The target is a bacterial heme-degrading domain-containing protein.

Target sequence: MMLEESIRILAMQEEILQFSHFTNEDAWELGSLMVSEAARNRLPVAISIRLNNGYTVFQYGFKGTNYNNEQWMTRKQNTVRVMEMSSLRLYMMMKKNDETLEDRGLNNGEYTASGGGFPIRVAGVGVIGSVIVSGLDHMADHEFAAACLSQYLRIDEIPRLPVHF

Starting minibinder sequence: GVTVEQVIPNGWLVKVNDVKIFILEVISDDTGKIYYTVFVANRGKRVRVTVDFEELIQLIKDVIEKYN

The two are predicted to dock like this:
């Protein structure tokens, strides 16, 4: 799979997976769906939904998660807030262009280009928050978030990343 | 019916009744040549192919003829 192809797949996912509105009730319902899906599949993940101002509107950590997951989630959140794209798409773009976070003026201790942060985009408004997953391989973190968003938004088909990168 | 939506600058969604065709225009890192990665979703069945422009147009025509 070419990096450029992966970038295009991710951009299309992010454009398709938009909300018409996003409220605290959406955060509860989406978060609850994600917890149910992770439990059914026995995924040892931490899940968080956060607004760009730093307010956490949903969070749950499965057995086996700890403060290391919180540190990863914060860095993924920060990346989505600044870049307004999934943290996996930034990863692919940086790999393609041989870039570092420093080249973009972003501190490695506060940001990450690693999958699992997905923008909450509201049609006609823009990115207002993020859905964050930590605990799996970073591509799996991303795909889990995307799949749950697709299910919550009732969008039956989206382009998918290949199983392996 | 048939609809076409440009989802991103280099990406389109073509709907032929229940069939969805996601089209991604990609520039090859190695050759600089343009190719198309196409996902066809039909009632849960999903196929991914990589084609040139002529093959892309034929694929779309074939889907329209079969499913419209």
């Amino acid at each position: 799979m070419m990096l450029e192809e992966s970038i295009r797949i991710l951009a299309m996912q992010e454009e398709i997976l938009q909300f018409s509105h996003f409220t605290n009730e959406d955060a509860w319902e989406l978060g609850s769906l994600m917890v149910s899906e992770a439990a059914r599949n026995r995924l040892p993940v931490a899940i968080s939904i956060r607004l760009n101002n730093g307010y956490t509107v949903f969070q749950y950590g499965f057995k086996g998660t700890n403060y290391n997951n919180e540190q990863w989630m914060t860095r993924k959140q920060n990346t989505v807030r600044v870049m307004e794209m999934s943290s996996l798409r930034l990863y692919m773009m940086m790999k393609k262009n041989d870039e570092t976070l420093e080249d973009r003026g972003l501190n490695n201790g506060e940001y990450t280009a690693s999958g699992g942060g997905f923008p909450i985009r509201v049609a006609g408004v823009g990115v207002i928050g993020s859905v964050i997953v930590s605990g799996l391989d970073h591509m799996a973190d991303h795909e889990f978030a995307a799949a749950c968003l697709s299910q919550y938004l009732r969008i039956d088909e989206i382009p998918r990343l290949p199983v392996h990168f | 019916g048939v609809t076409v939506e440009q989802v991103i600058p280099n990406g389109w969604l073509v709907k032929v009744n229940d069939v969805k065709i996601f089209i991604l225009e990609v520039i090859s890192d190695d050759t600089g040549k343009i190719y198309y990665t196409v996902f066809v979703a039909n009632r849960g069945k999903r196929v991914r192919v990589t084609v040139d422009f002529e093959e892309l147009i034929q694929l779309i025509k074939d889907v329209i003829e079969k499913y419209n």

The structures here are computed rather than measured, so read every effect on binding as a prediction.

## Variant 1: R48L

Binding-wise, the R48L variant is predicted to be severely impaired. On the binder's fifth strand, Arg48 forms a salt bridge with target Glu5 and rests against target Met1. Leucine has no charge to offer Glu5 and only grazes Met1. New hydrogen bonds appear elsewhere, but packing against target Glu4, Arg8 and Glu15 is lost. The missing charge pair is a likely cause of the drop, and Arg48 stays.

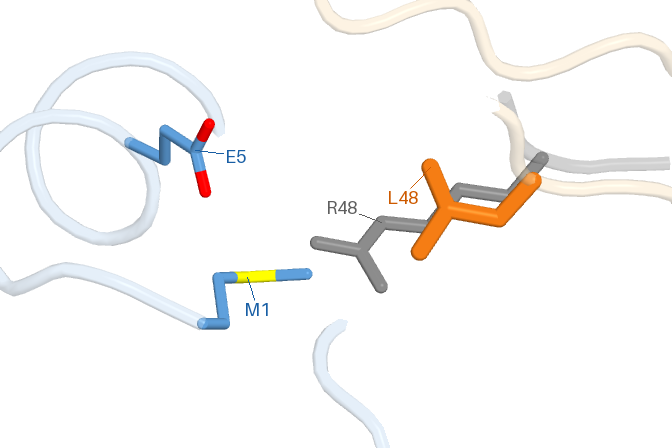
R48L beside target Met1 and Glu5, with the old side chain in gray, the new one in orange and target residues in blue. The close-ups each come from a single predicted structure, whose polar contacts are dashed; the discussion ignores those that don't recur across predictions.

## Variant 2: G11F

G11F greatly weakens predicted binding. Gly11, on the binder's second strand, makes only glancing contact with target Met12, and with phenylalanine there the binder cannot be placed reliably on the target. Glycine has just a hydrogen for a side chain, so there may be no room for a ring. Gly11 is kept.

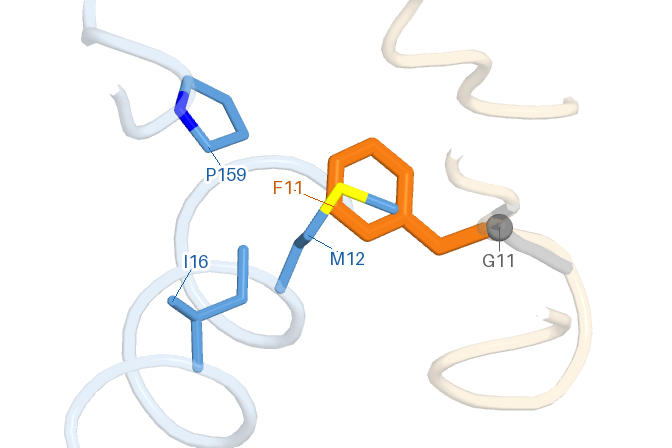
G11F laid onto the earlier design's pose, with target Met12, Ile16 and Pro159.

## Variant 3: F39Q

Relative to the running best, F39Q is expected to be beneficial for binding the target. Phe39, on the binder's fourth strand, lies against target Ile9 and Pro159. Glutamine gives up Ile9, keeps Pro159 and adds a hydrogen bond to the backbone of target Arg160. An amide may suit this spot because it can pair with the exposed backbone of a loop.

Elsewhere, binder Lys20 and Gly44 gain hydrogen bonds to target Glu157, and the backbone of binder Glu25 gains one to target Arg8, while some packing on the target helix is lost. This variant becomes the running best.

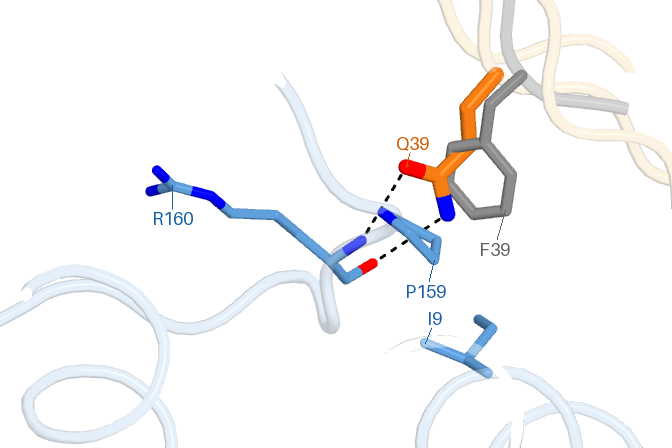
F39Q with target Ile9, Pro159 and Arg160.

## Variant 4: K20S

In terms of predicted binding, the K20S variant is essentially unchanged. Lys20, on the binder's third strand, leans on target Glu157 and hydrogen bonds to its backbone. The shorter serine keeps the contact but loses the bond, and binder Asp18 ends up near the similarly charged target Asp156. A new hydrogen bond from the backbone of binder Arg43 to Glu157 may offset these costs. The running best keeps Lys20.

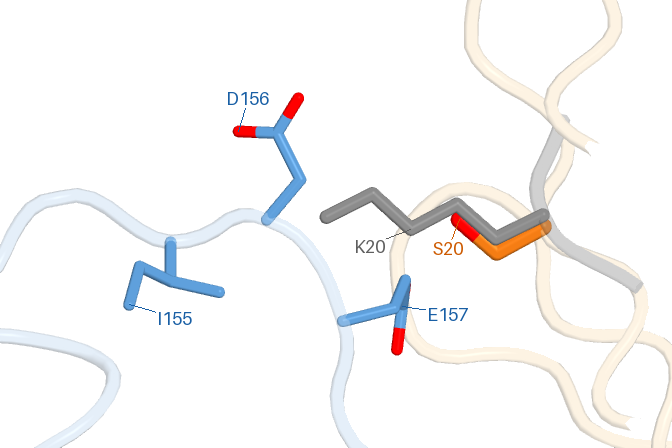
K20S with target Ile155, Asp156 and Glu157.

## Variant 5: N42R

N42R improves modeled binding. At this position on the binder's fourth strand, asparagine and arginine alike only brush target Glu157. The new contact is next door, where the backbone of binder Arg43 hydrogen bonds to Glu157. That bond also appears with K20S, without a net gain, so extra positive charge near the acidic target loop may contribute too. N42R is carried forward.

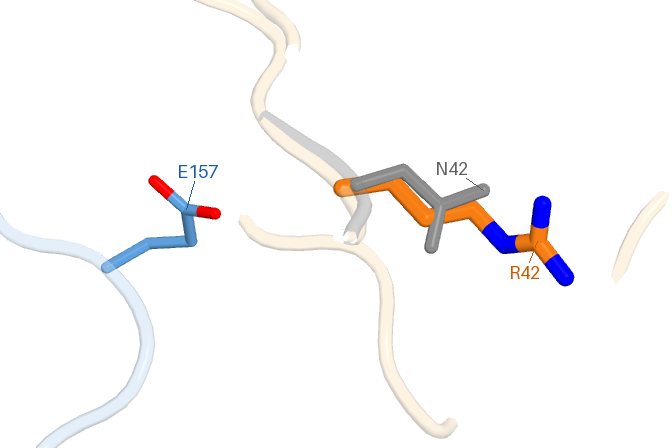
N42R with target Glu157.

## Variant 6: F22H

Compared with the running best, F22H is predicted to be highly detrimental to binding. Phe22, on the binder's third strand, bridges two parts of the target: Met12 in the helix and Glu157, Ile158 and Pro159 in the loop. With histidine, no dependable binding arrangement emerges. Its smaller, more polar ring probably fills this largely hydrophobic space poorly. The mutation is dropped.

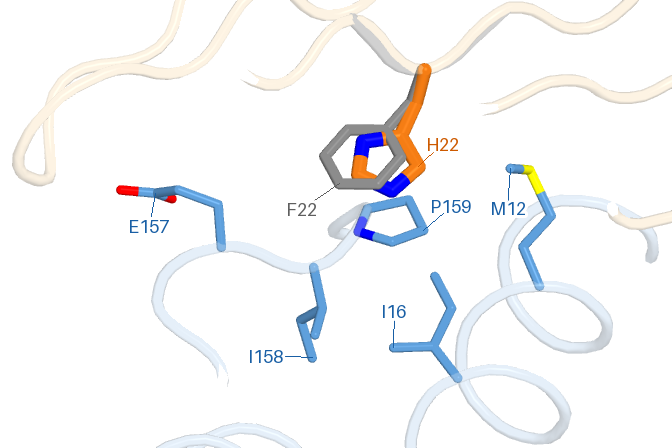
F22H laid onto the earlier design's pose, with target Met12, Ile16, Glu157, Ile158 and Pro159.

## Variant 7: R42P

Binding-wise, the R42P variant is computed to be much impaired. Binder Arg42 has only a marginal contact with target Glu157, and proline has no consistent target contact at all. The nearby backbone hydrogen bond from binder Gly44 to Glu157 also disappears. Proline restricts the backbone and lacks an amide hydrogen, so it may distort the end of the strand and the loop that follows. Arg42 remains.

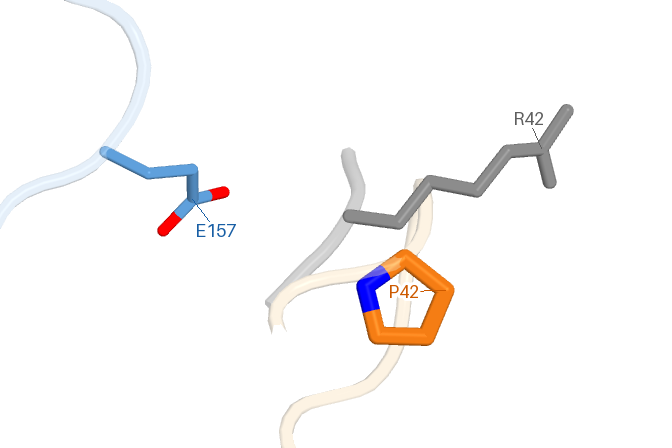
R42P with target Glu157.

## Variant 8: T50E

T50E strengthens predicted binding. Neither threonine nor glutamate holds a steady target contact from this spot on the binder's fifth strand. Farther away, the backbone of binder Asn10 gains a hydrogen bond to target Arg8, and binder Phe22 regains contact with target Ile16. Against that, binder Arg48 loses a hydrogen bond to the backbone of target Arg160, and binder Arg46 comes close to the positive charge of Arg160. These mixed changes do not clearly explain the gain. T50E joins the running best.

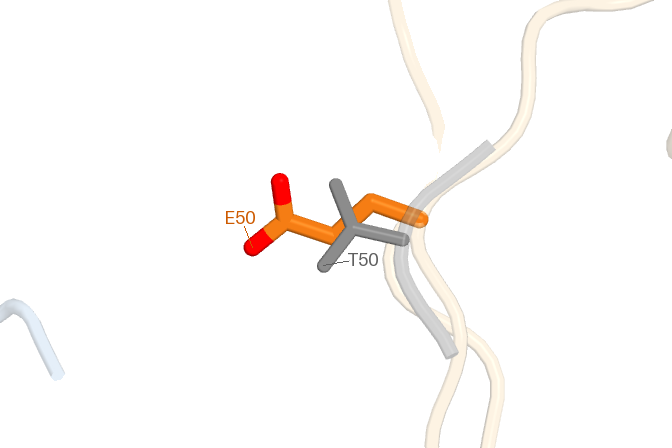
T50E, with no target residue close enough to be drawn.

## Variant 9: G44W

Against the running best, G44W is expected to be very harmful to binding. Gly44 sits in the loop between the binder's fourth and fifth strands, where its backbone hydrogen bonds to target Glu157. The tryptophan variant has no convincing docked position. Glycine can take backbone angles that other residues resist, so the turn may depend on it, or the large ring may simply not fit. Gly44 stays.

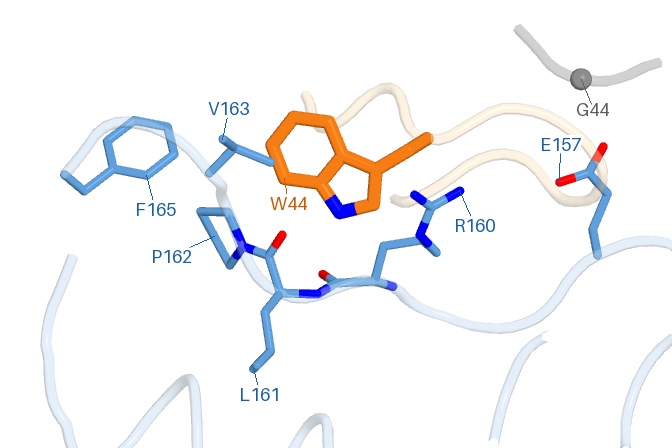
G44W laid onto the earlier design's pose, with target Glu157, Arg160, Leu161, Pro162, Val163 and Phe165.

## Variant 10: F22I

F22I sharply weakens modeled binding. Binder Phe22 touches target Met12 and Ile16 on one side and target Glu157, Ile158 and Pro159 on the other. With isoleucine the binder docks differently, and the new side chain reaches only target Met12 and Glu15, both in the helix. Hydrophobicity alone seems insufficient here, and spanning helix and loop probably takes a broad, flat ring. Phe22 is retained.

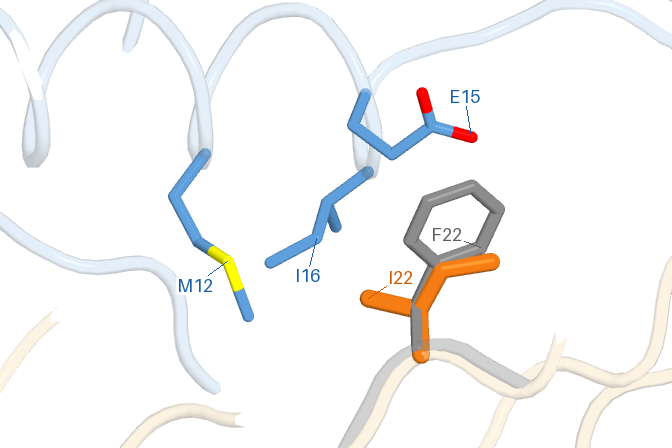
F22I with the old binder laid onto the new pose, showing target Met12, Glu15 and Ile16.

## Variant 11: V26M

As for binding, the V26M variant is predicted to be improved. Val26, on the binder's third strand, scarcely reaches target Arg8, whereas methionine settles against target Glu5. The longer, flexible side chain plausibly closes a gap that valine leaves open, since even a charged residue like glutamate has carbon atoms to pack against. V26M is carried forward.

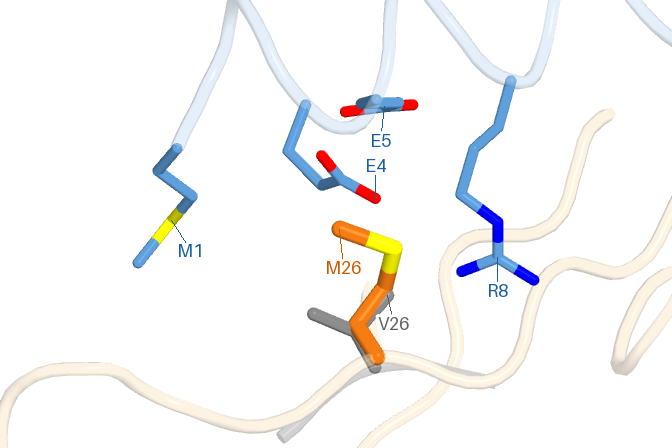
V26M with target Met1, Glu4, Glu5 and Arg8.

## Variant 12: E25Q

E25Q has no appreciable effect on predicted binding. Glu25, on the binder's third strand, hydrogen bonds to target Arg8 through its backbone, and glutamine does the same. The side chain takes no part in that bond, which is probably why removing its charge matters so little. The running best keeps Glu25.

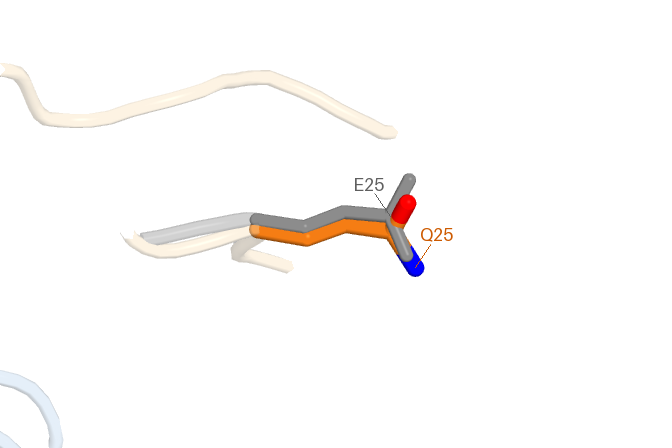
E25Q, with no target residue near enough to be shown.

## Variant 13: I8R

Relative to the running best, I8R is predicted to be strongly detrimental to binding the target. Ile8, on the binder's first strand, nestles against target Arg8, Ala11 and Met12. With arginine, the binder's placement becomes uncertain. The mutation puts a charged group on a mostly nonpolar patch and beside the target's own arginine, so poor packing and repulsion could both contribute. Ile8 stays.

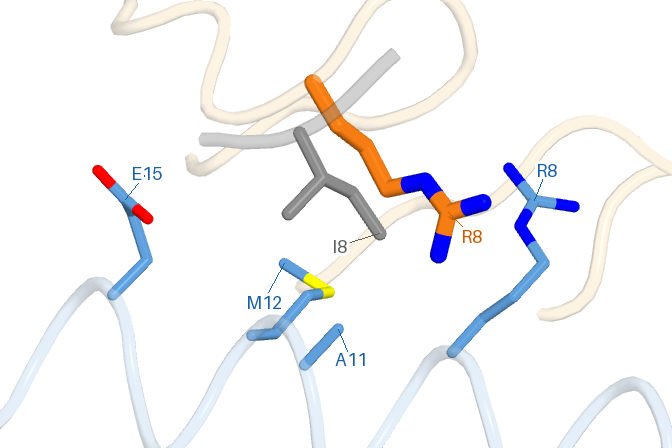
I8R laid onto the earlier design's pose, with target Arg8, Ala11, Met12 and Glu15.

## Variant 14: R46Y

Binding-wise, the R46Y variant is modeled as about the same. Arg46, on the binder's fifth strand, forms a salt bridge with target Glu157, hydrogen bonds to the backbone of target Ile158 and lies against target Arg160 and Phe165. Tyrosine preserves that hydrogen bond and packing, and still touches Glu157. Losing the salt bridge may be balanced by removing a positive charge beside Arg160, which also gains a packing contact with binder Gln39. Arg46 is kept.

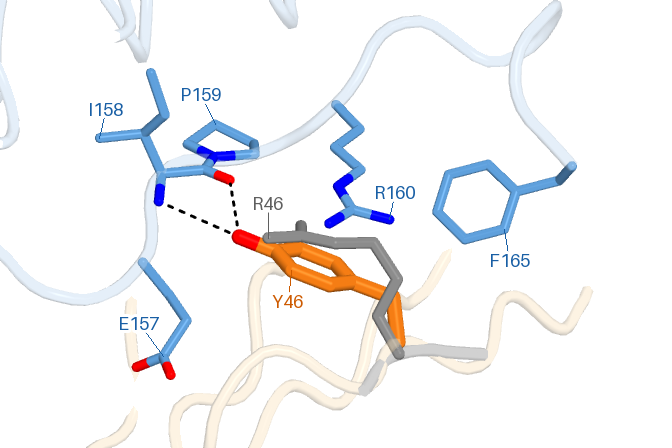
R46Y with target Glu157, Ile158, Pro159, Arg160 and Phe165.

## Variant 15: N10D

N10D makes little difference to computed binding. Asn10, in the loop after the binder's first strand, uses its backbone to hydrogen bond to target Arg8. Aspartate only skims Arg8 and forms no salt bridge despite its complementary charge. Binder Met26 picks up a contact with that arginine, which may compensate. Asn10 remains.

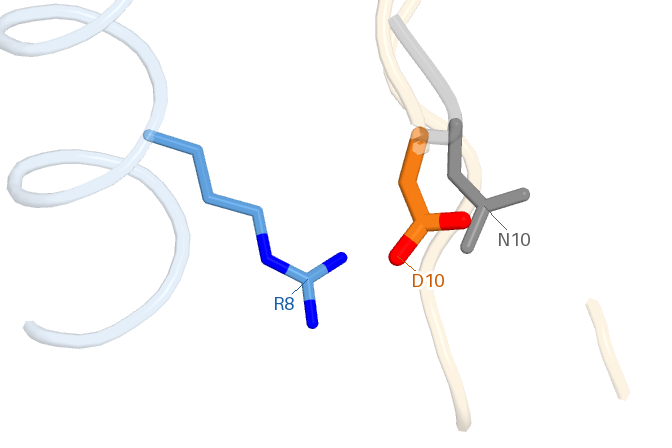
N10D with target Arg8.

## Variant 16: F22Y

Next to the running best, F22Y is expected to be roughly neutral for binding. Tyrosine keeps the contacts of binder Phe22 with target Met12, Ile16, Glu157, Ile158 and Pro159, supporting the idea that a six-membered aromatic ring is what fits here. It also hydrogen bonds to the backbone of Glu157, while binder Lys20 shifts its own bond from there to the backbone of target Asp156. The rearrangement brings no clear advantage, and Phe22 stays.

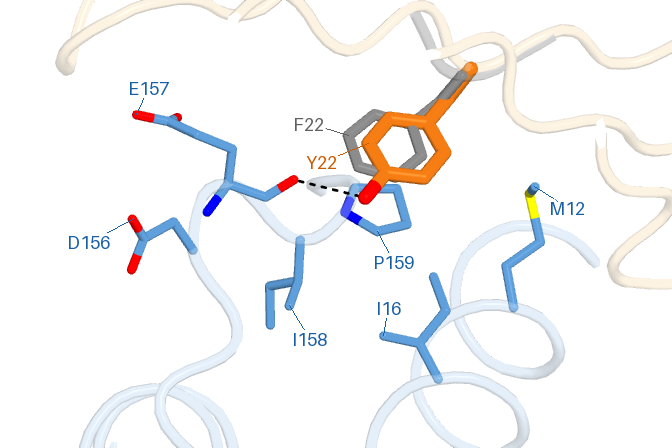
F22Y with target Met12, Ile16, Asp156, Glu157, Ile158 and Pro159.

## What this target wants from a binder

The best design overall carries F39Q, N42R, T50E and V26M. It is predicted to bind far better than the start, and its interface is modeled with confidence.

Final sequence: GVTVEQVIPNGWLVKVNDVKIFILEMISDDTGKIYYTVQVARRGKRVRVEVDFEELIQLIKDVIEKYN

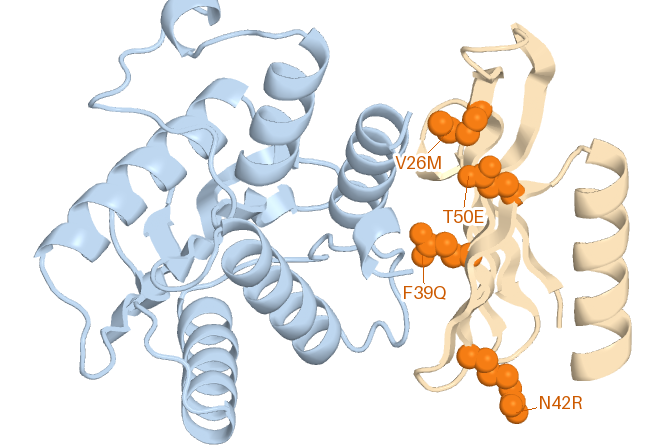
The whole final complex, with the target in pale blue, the binder in pale orange and the side chains that differ from the start as orange spheres.

The predictions favor a hydrophobic face against the target helix around Met12, supplied by binder Val7, Ile8, Phe22 and Leu24. Binder position 22 also reaches the target loop and does best with phenylalanine or tyrosine. Around target Glu5, they favor a positive charge at binder position 48 and the reach of methionine at 26, alongside a hydrogen bond from binder Thr37.

Along the target loop from Glu157 to Arg160, the preference is for polar partners: glutamine at binder position 39, arginine at 42 and a turn at 43 and 44 whose backbone can bond to Glu157. Glutamate at binder position 50 is also favored, for unclear reasons. Binder positions 10, 20, 25 and 46 each tolerate the one substitution tried.

The binder changes to avoid, by these predictions, are bulky rings in place of Gly11 or Gly44, proline at 42, arginine at 8, histidine or isoleucine at 22, and trading the Arg48 salt bridge for leucine.